# Mutating a minibinder against a fungal CENP-V/GFA domain

The target is a CENP-V/GFA domain-containing protein from Agaricomycetes.

Target sequence: MSHPQEVENKTKVIRGSCFCEGVSYAVTGKPLLSAFCHCTNCQRLTGCPFVHTIHYDFPDFSWTHPEPYISRLSAYGIPSKPWKTRYRCRKCGCTVASHNSRTNHWSVWGAQLGRAEDGTVLNWENVKPTAHIFYGTRMLEINDALGKWEGYEDTSERIVQQ

Starting binder: QLNLNMSRAEAIELAQELINSPAAELLYRVSPPAWEKMYLLLHELMQAKDPDRRKKVIKEIQEANKEIEAILSSPEGREEARRQ

Modelled complex:
Amino acid sequence: MSHPQEVENKTKVIRGSCFCEGVSYAVTGKPLLSAFCHCTNCQRLTGCPFVHTIHYDFPDFSWTHPEPYISRLSAYGIPSKPWKTRYRCRKCGCTVASHNSRTNHWSVWGAQLGRAEDGTVLNWENVKPTAHIFYGTRMLEINDALGKWEGYEDTSERIVQQ
Amino acid sequence: QLNLNMSRAEAIELAQELINSPAAELLYRVSPPAWEKMYLLLHELMQAKDPDRRKKVIKEIQEANKEIEAILSSPEGREEARRQ
């Protein structure tokens, strides 16, 4: 399957948590996707202009707060798509992760990952976004070097930034 | 009714099948609170690494199923099923 070196690179553990730290998780391996998402669902669900979303395959996500994991969680299913479930911490109300039961993929928020003393995200190179996705509904223009896409990167129309 | 000794791989497959079933979608529309309870239990089942914890979660799922059967057999549940 993989060379030993590639396996070691995919086994780096990256941790995240809700605001109060009562709900926590770990992700490993290479993300399936890491992007700044500007879609209206992300905006409405979080109250943020856009979010850093990072997708992982099922085995690459684990809760790390004490069992039973669900004792600290609530779940919200999107009404039109209940298989896309968002988890929240019952104590602080923070959304922390979502699971798509049809693909079995997890997603986490990059802004909730562990920080170094200077406030930067630990292991940024492993999780940094490669694109802006669903950029057509953006609330502001972002002047960086990343590609901007109508939908997902490489599978939708590229938006030429003016 | 459920195999208390199922492997973790079997538990993940079962949980994924149940989460994606027509009954789960029906439950969501009839009783969102009951859907949330079952969904959280099925997710715990997929994440539980300890076989003893897995057995306990399976028993909790079996108990929750009794409530769900009552909900889905109610007039409200039968009406929603006809719309599906």

All structures are computer models, and all effects on binding are predicted from them rather than measured.

## Trial 1: N20L and L40F

The starting binder is the first template, the best design so far. Its N20 hydrogen-bonds to target S101, and its L40 rests against target I70, A75 and Y87. With N20L and L40F, it is probably a much worse binder, and no reliable complex emerges. Lost hydrogen bonds or crowding by the phenyl ring could be responsible.

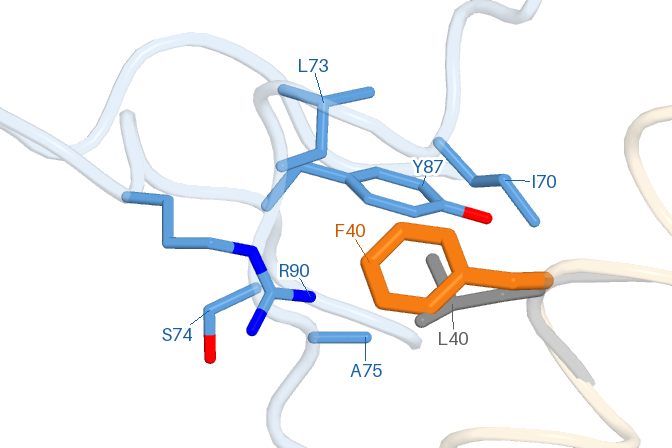
L40F near target I70, A75 and Y87, with the old side chain gray, the new one orange and target residues blue. In every panel, a dashed line is a polar contact in that particular model; the text goes by what most predictions agree on, which may be fewer bonds.

## Trial 2: I19S

Binder I19 lies against target S101. The predicted effect of I19S is reduced binding. Serine only grazes S101, and binder Y39 loses its hydrogen bond to target T85. Despite new contacts elsewhere, position 19 seems to need a larger nonpolar side chain.

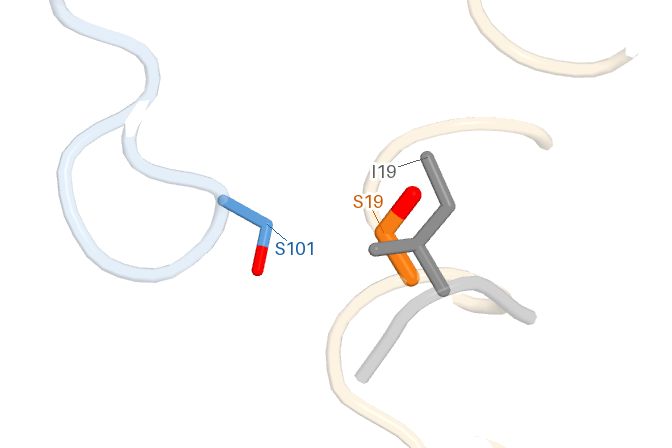
I19S beside target S101.

## Trial 3: W35E and Y39T

Binder W35 skims target A75, Y76, G77, P82 and T85, while Y39 hydrogen-bonds to T85. With W35E and Y39T, modelled binding gets much worse. The binder has no dependable placement, and the cost cannot be divided between the two lost aromatic rings.

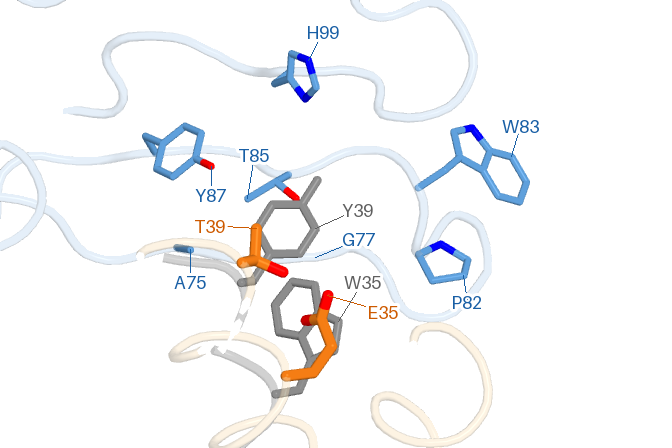
Y39T and W35E near target A75, G77, P82 and T85.

## Trial 4: L41K

Binder L41 makes marginal contact with target I70. Applied to the template, L41K strongly disfavors predicted binding and leaves the pose uncertain. A charge may be unwelcome beside nonpolar I70, although so light a contact hardly explains the size of the loss.

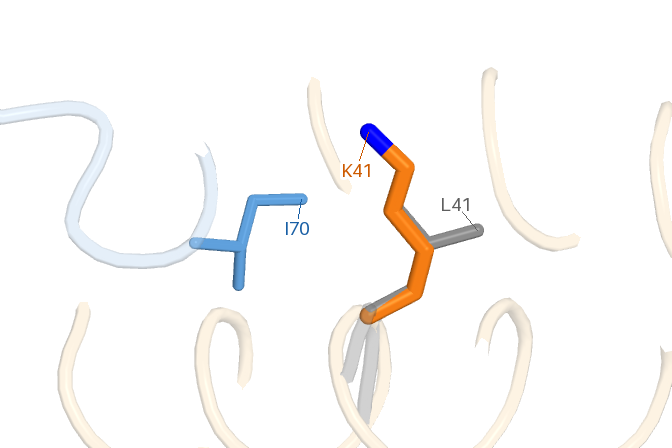
L41K beside target I70.

## Trial 5: W35N

This mutation affects only binder W35, which brushes the target around Y76 and P82. If the template takes on W35N, its engagement will likely be impaired. No trustworthy pose results, suggesting that the broad indole ring matters more than its light contacts imply.

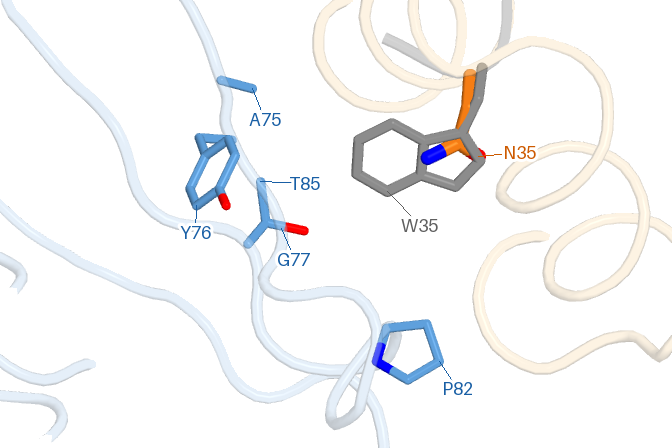
W35N near target A75, Y76, G77, P82 and T85.

## Trial 6: R8K and N20Q

Binder R8 has no persistent target contact, whereas N20 hydrogen-bonds to target S101, including its backbone. Together, R8K and N20Q are predicted to weaken binding greatly, and the complex is poorly defined. Glutamine's extra length may misplace the amide, though R8K could contribute.

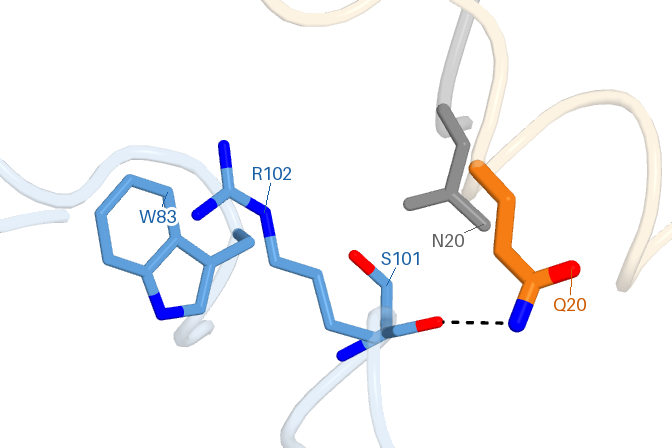
N20Q near target W83, S101 and R102.

## Trial 7: L40M

Binder L40 sits among target I70, A75 and Y87. L40M probably makes a much worse binder, with no credible pose. Methionine is also hydrophobic, so this site appears to depend on leucine's compact, branched shape.

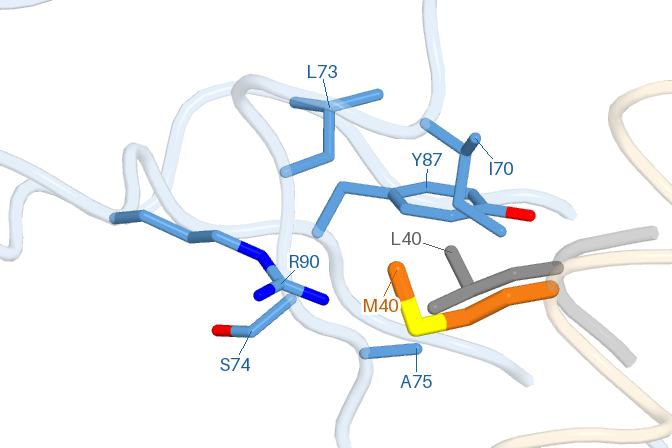
L40M among target I70, L73, A75 and Y87.

## Trial 8: H43M

Binder H43 hydrogen-bonds to target Y87 and contacts W106. For H43M, the prediction is greatly enhanced binding, and the mutant becomes the template.

Methionine gives up the hydrogen bond but lies against target W63, Y87 and W106. A flexible, nonpolar chain plausibly suits this aromatic cluster better than a polar imidazole. Binder W35 and Q47 also gain contact with target Y76 and W106, respectively, while Y39 loses its hydrogen bond to T85.

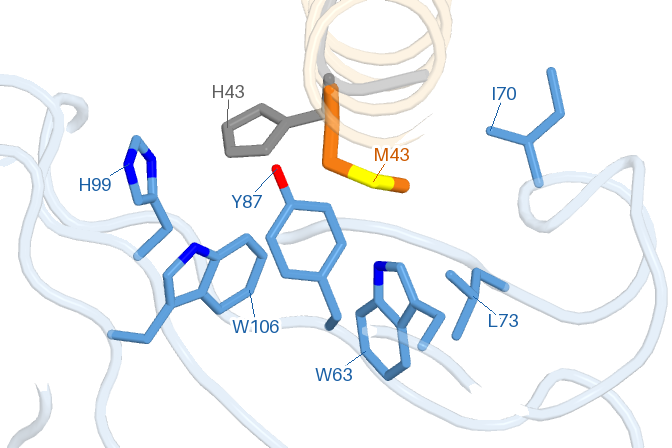
H43M among target W63, Y87 and W106.

## Trial 9: R29S and A48K

Binder R29 hydrogen-bonds to the backbone of target P79, and A48 lies at the fringe of target E67 and Y69. With R29S and A48K, computed binding gets much worse and the placement becomes unreliable. Serine is probably too short to reach P79, and lysine may crowd Y69, but neither effect is isolated.

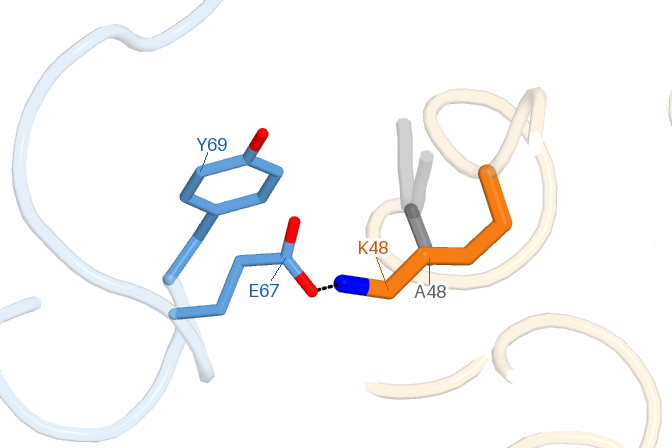
A48K near target E67 and Y69.

## Trial 10: S7T

S7, in a binder loop, has no lasting contact with the target. Applied to the template, S7T is predicted to be roughly neutral and is not retained. Threonine likewise stays clear of the interface.

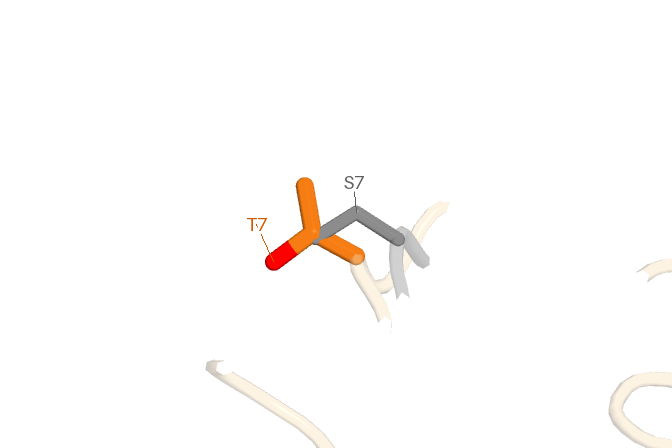
S7T, with no target residue close enough to be drawn.

## Trial 11: L40K

In the current template, binder L40 contacts target I70, L73, A75 and Y87. If it takes on L40K, engagement will likely be severely impaired. No convincing complex forms in the model. Lysine lacks leucine's branching and would bring a charge into a largely nonpolar site.

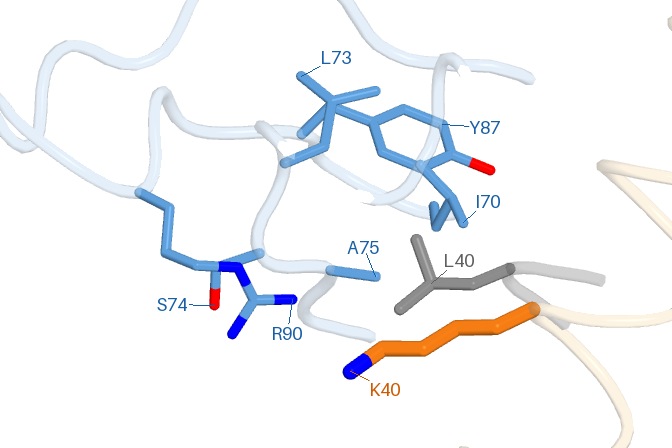
L40K among target I70, L73, A75 and Y87.

## Trial 12: E36Y and L41D

Binder E36 hydrogen-bonds to the backbone of target A75, and L41 grazes target I70. E36Y with L41D is predicted to weaken binding.

The pose shifts: Y36 meets target G77, D41 has no steady partner, and binder I19 and N20 lose contacts with target S101. New contacts with target H99 and F58 do not appear to compensate. Either the bulky tyrosine or the charged aspartate could drive the shift.

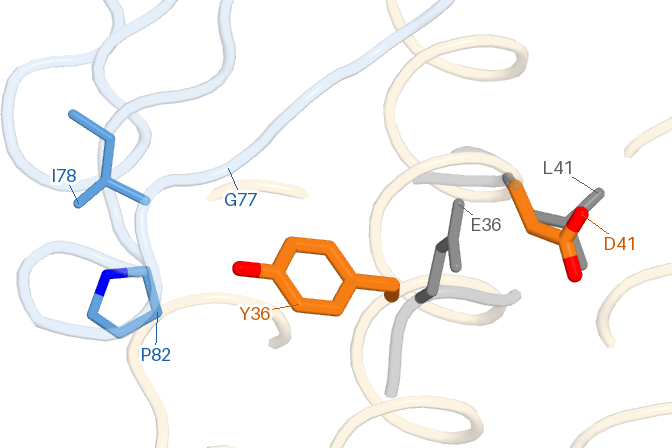
E36Y and L41D near target G77, I78 and P82, with the old binder laid onto the new pose.

## Trial 13: I19L and R53S

Binder I19 rests on target S101, and R53 on target P68. I19L with R53S probably gives a better binder, and both mutations enter the template.

Leucine keeps the S101 contact, and S53 hydrogen-bonds to target E67. Binder N20 and M46 gain contact with target R102 and H99, respectively, although binder E44 comes near the like-charged E67. The new hydrogen bond may help, but the credit belongs to the pair.

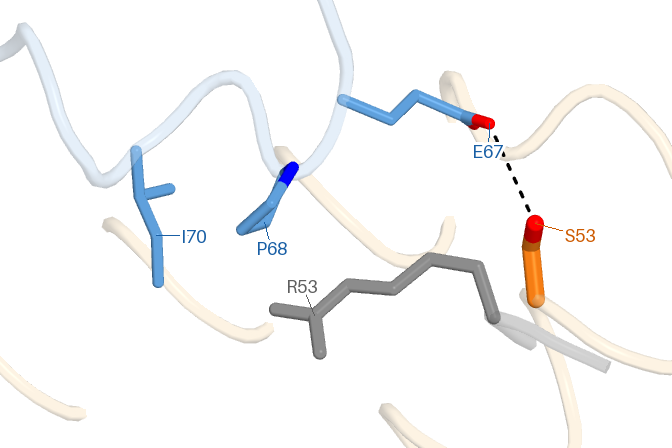
R53S near target E67, P68 and I70.

## Trial 14: Q47W

Binder Q47 lies against target W63 and Y69. The predicted effect of Q47W is reduced binding. Tryptophan keeps both partners and adds target F58, F61, S62 and W106, while binder M46 loses target H99. The wider contact does not explain the decline, though the rigid ring may disturb the neighboring fit.

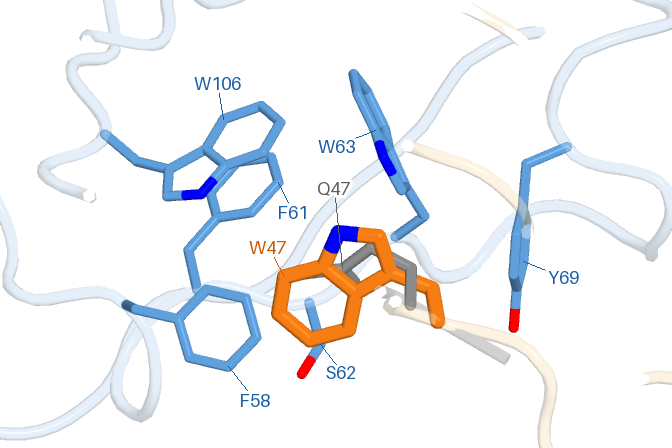
Q47W among target F58, F61, S62, W63, Y69 and W106.

## Trial 15: R29V and E44D

Binder R29 hydrogen-bonds to the backbone of target P79. Binder E44 does so to the backbone of target Y69 and I70, and also contacts P68. With R29V and E44D, modelled binding gets much worse.

Valine has no stable target contact, and aspartate loses both P68 and the hydrogen bond to I70. Both positions may need their original reach, since easing the charge conflict with target E67 does not rescue the pair.

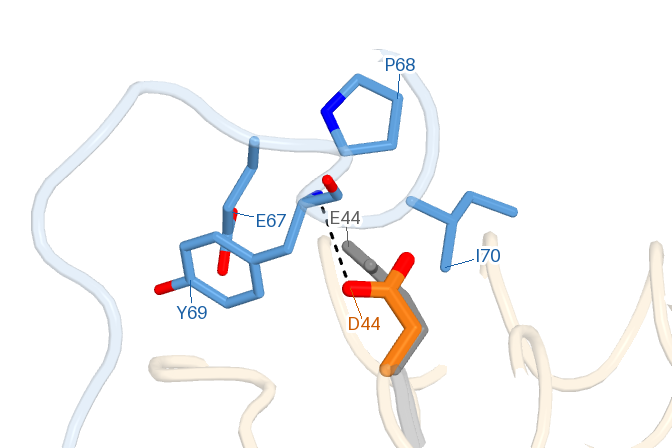
E44D near target E67, P68, Y69 and I70.

## Trial 16: E36G

Binder E36 touches target A75 and hydrogen-bonds to its backbone. Applied to the template, E36G disfavors predicted binding. Glycine scarcely reaches A75, and binder R29 and M46 lose their links to target P79 and H99. The missing hydrogen bond is a likely cause, and glycine may also loosen the helix.

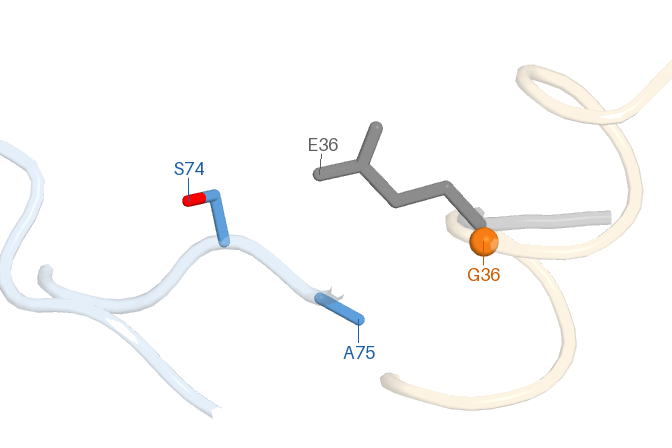
E36G beside target S74 and A75.

## Trial 17: Y39T and Q62E

Binder Y39 leans on target T85, and Q62 has no consistent target contact. If the template takes on Y39T and Q62E, its engagement will likely be enhanced, so both are retained.

Threonine still meets T85, E62 stays off the interface, and binder W35 loses contact with target G77. These contacts do not account for the gain. Y39T is tolerated here, which casts suspicion on W35E in trial 3, although the template has since changed.

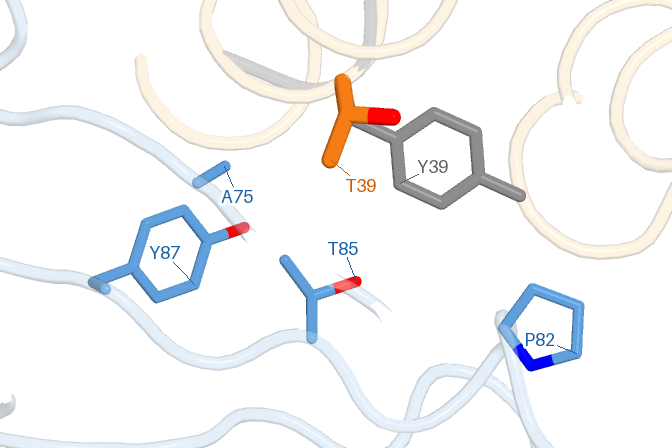
Y39T near target A75, P82, T85 and Y87.

## The final design

The best design carries I19L, Y39T, H43M, R53S and Q62E. It is predicted to bind far better than the starting binder, with a confidently modelled interface.

Final binder: QLNLNMSRAEAIELAQELLNSPAAELLYRVSPPAWEKMTLLLMELMQAKDPDSRKKVIKEIEEANKEIEAILSSPEGREEARRQ

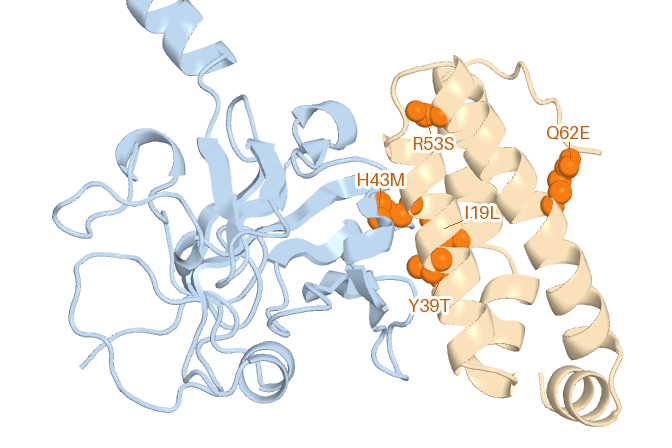
The final complex, with the target pale blue, the binder pale orange and mutated side chains as orange spheres.

## What the target wants from a binder

The predictions favor a nonpolar center on the binder's third helix: methionine at 43 against target W63, Y87 and W106, and leucine at 40 against target I70, L73, A75 and Y87. They also favor the binder's W35 beside target Y76, L41 beside I70, and leucine or isoleucine at 19 against S101. Threonine suffices at binder position 39.

Around this center, the models favor polar side chains that reach the target backbone: binder E36 to A75, E44 to Y69 and I70, N20 to S101, and R29 to P79. Only E36 is tested alone, and the R29 bond is not a steady feature of the final model. Binder S53 adds a hydrogen bond to target E67.

The predictions argue against lysine at binder positions 40 and 41, methionine at 40, small polar residues at 19 and 35, glycine at 36, and tryptophan at 47. At this interface, fit appears to matter more than added contact.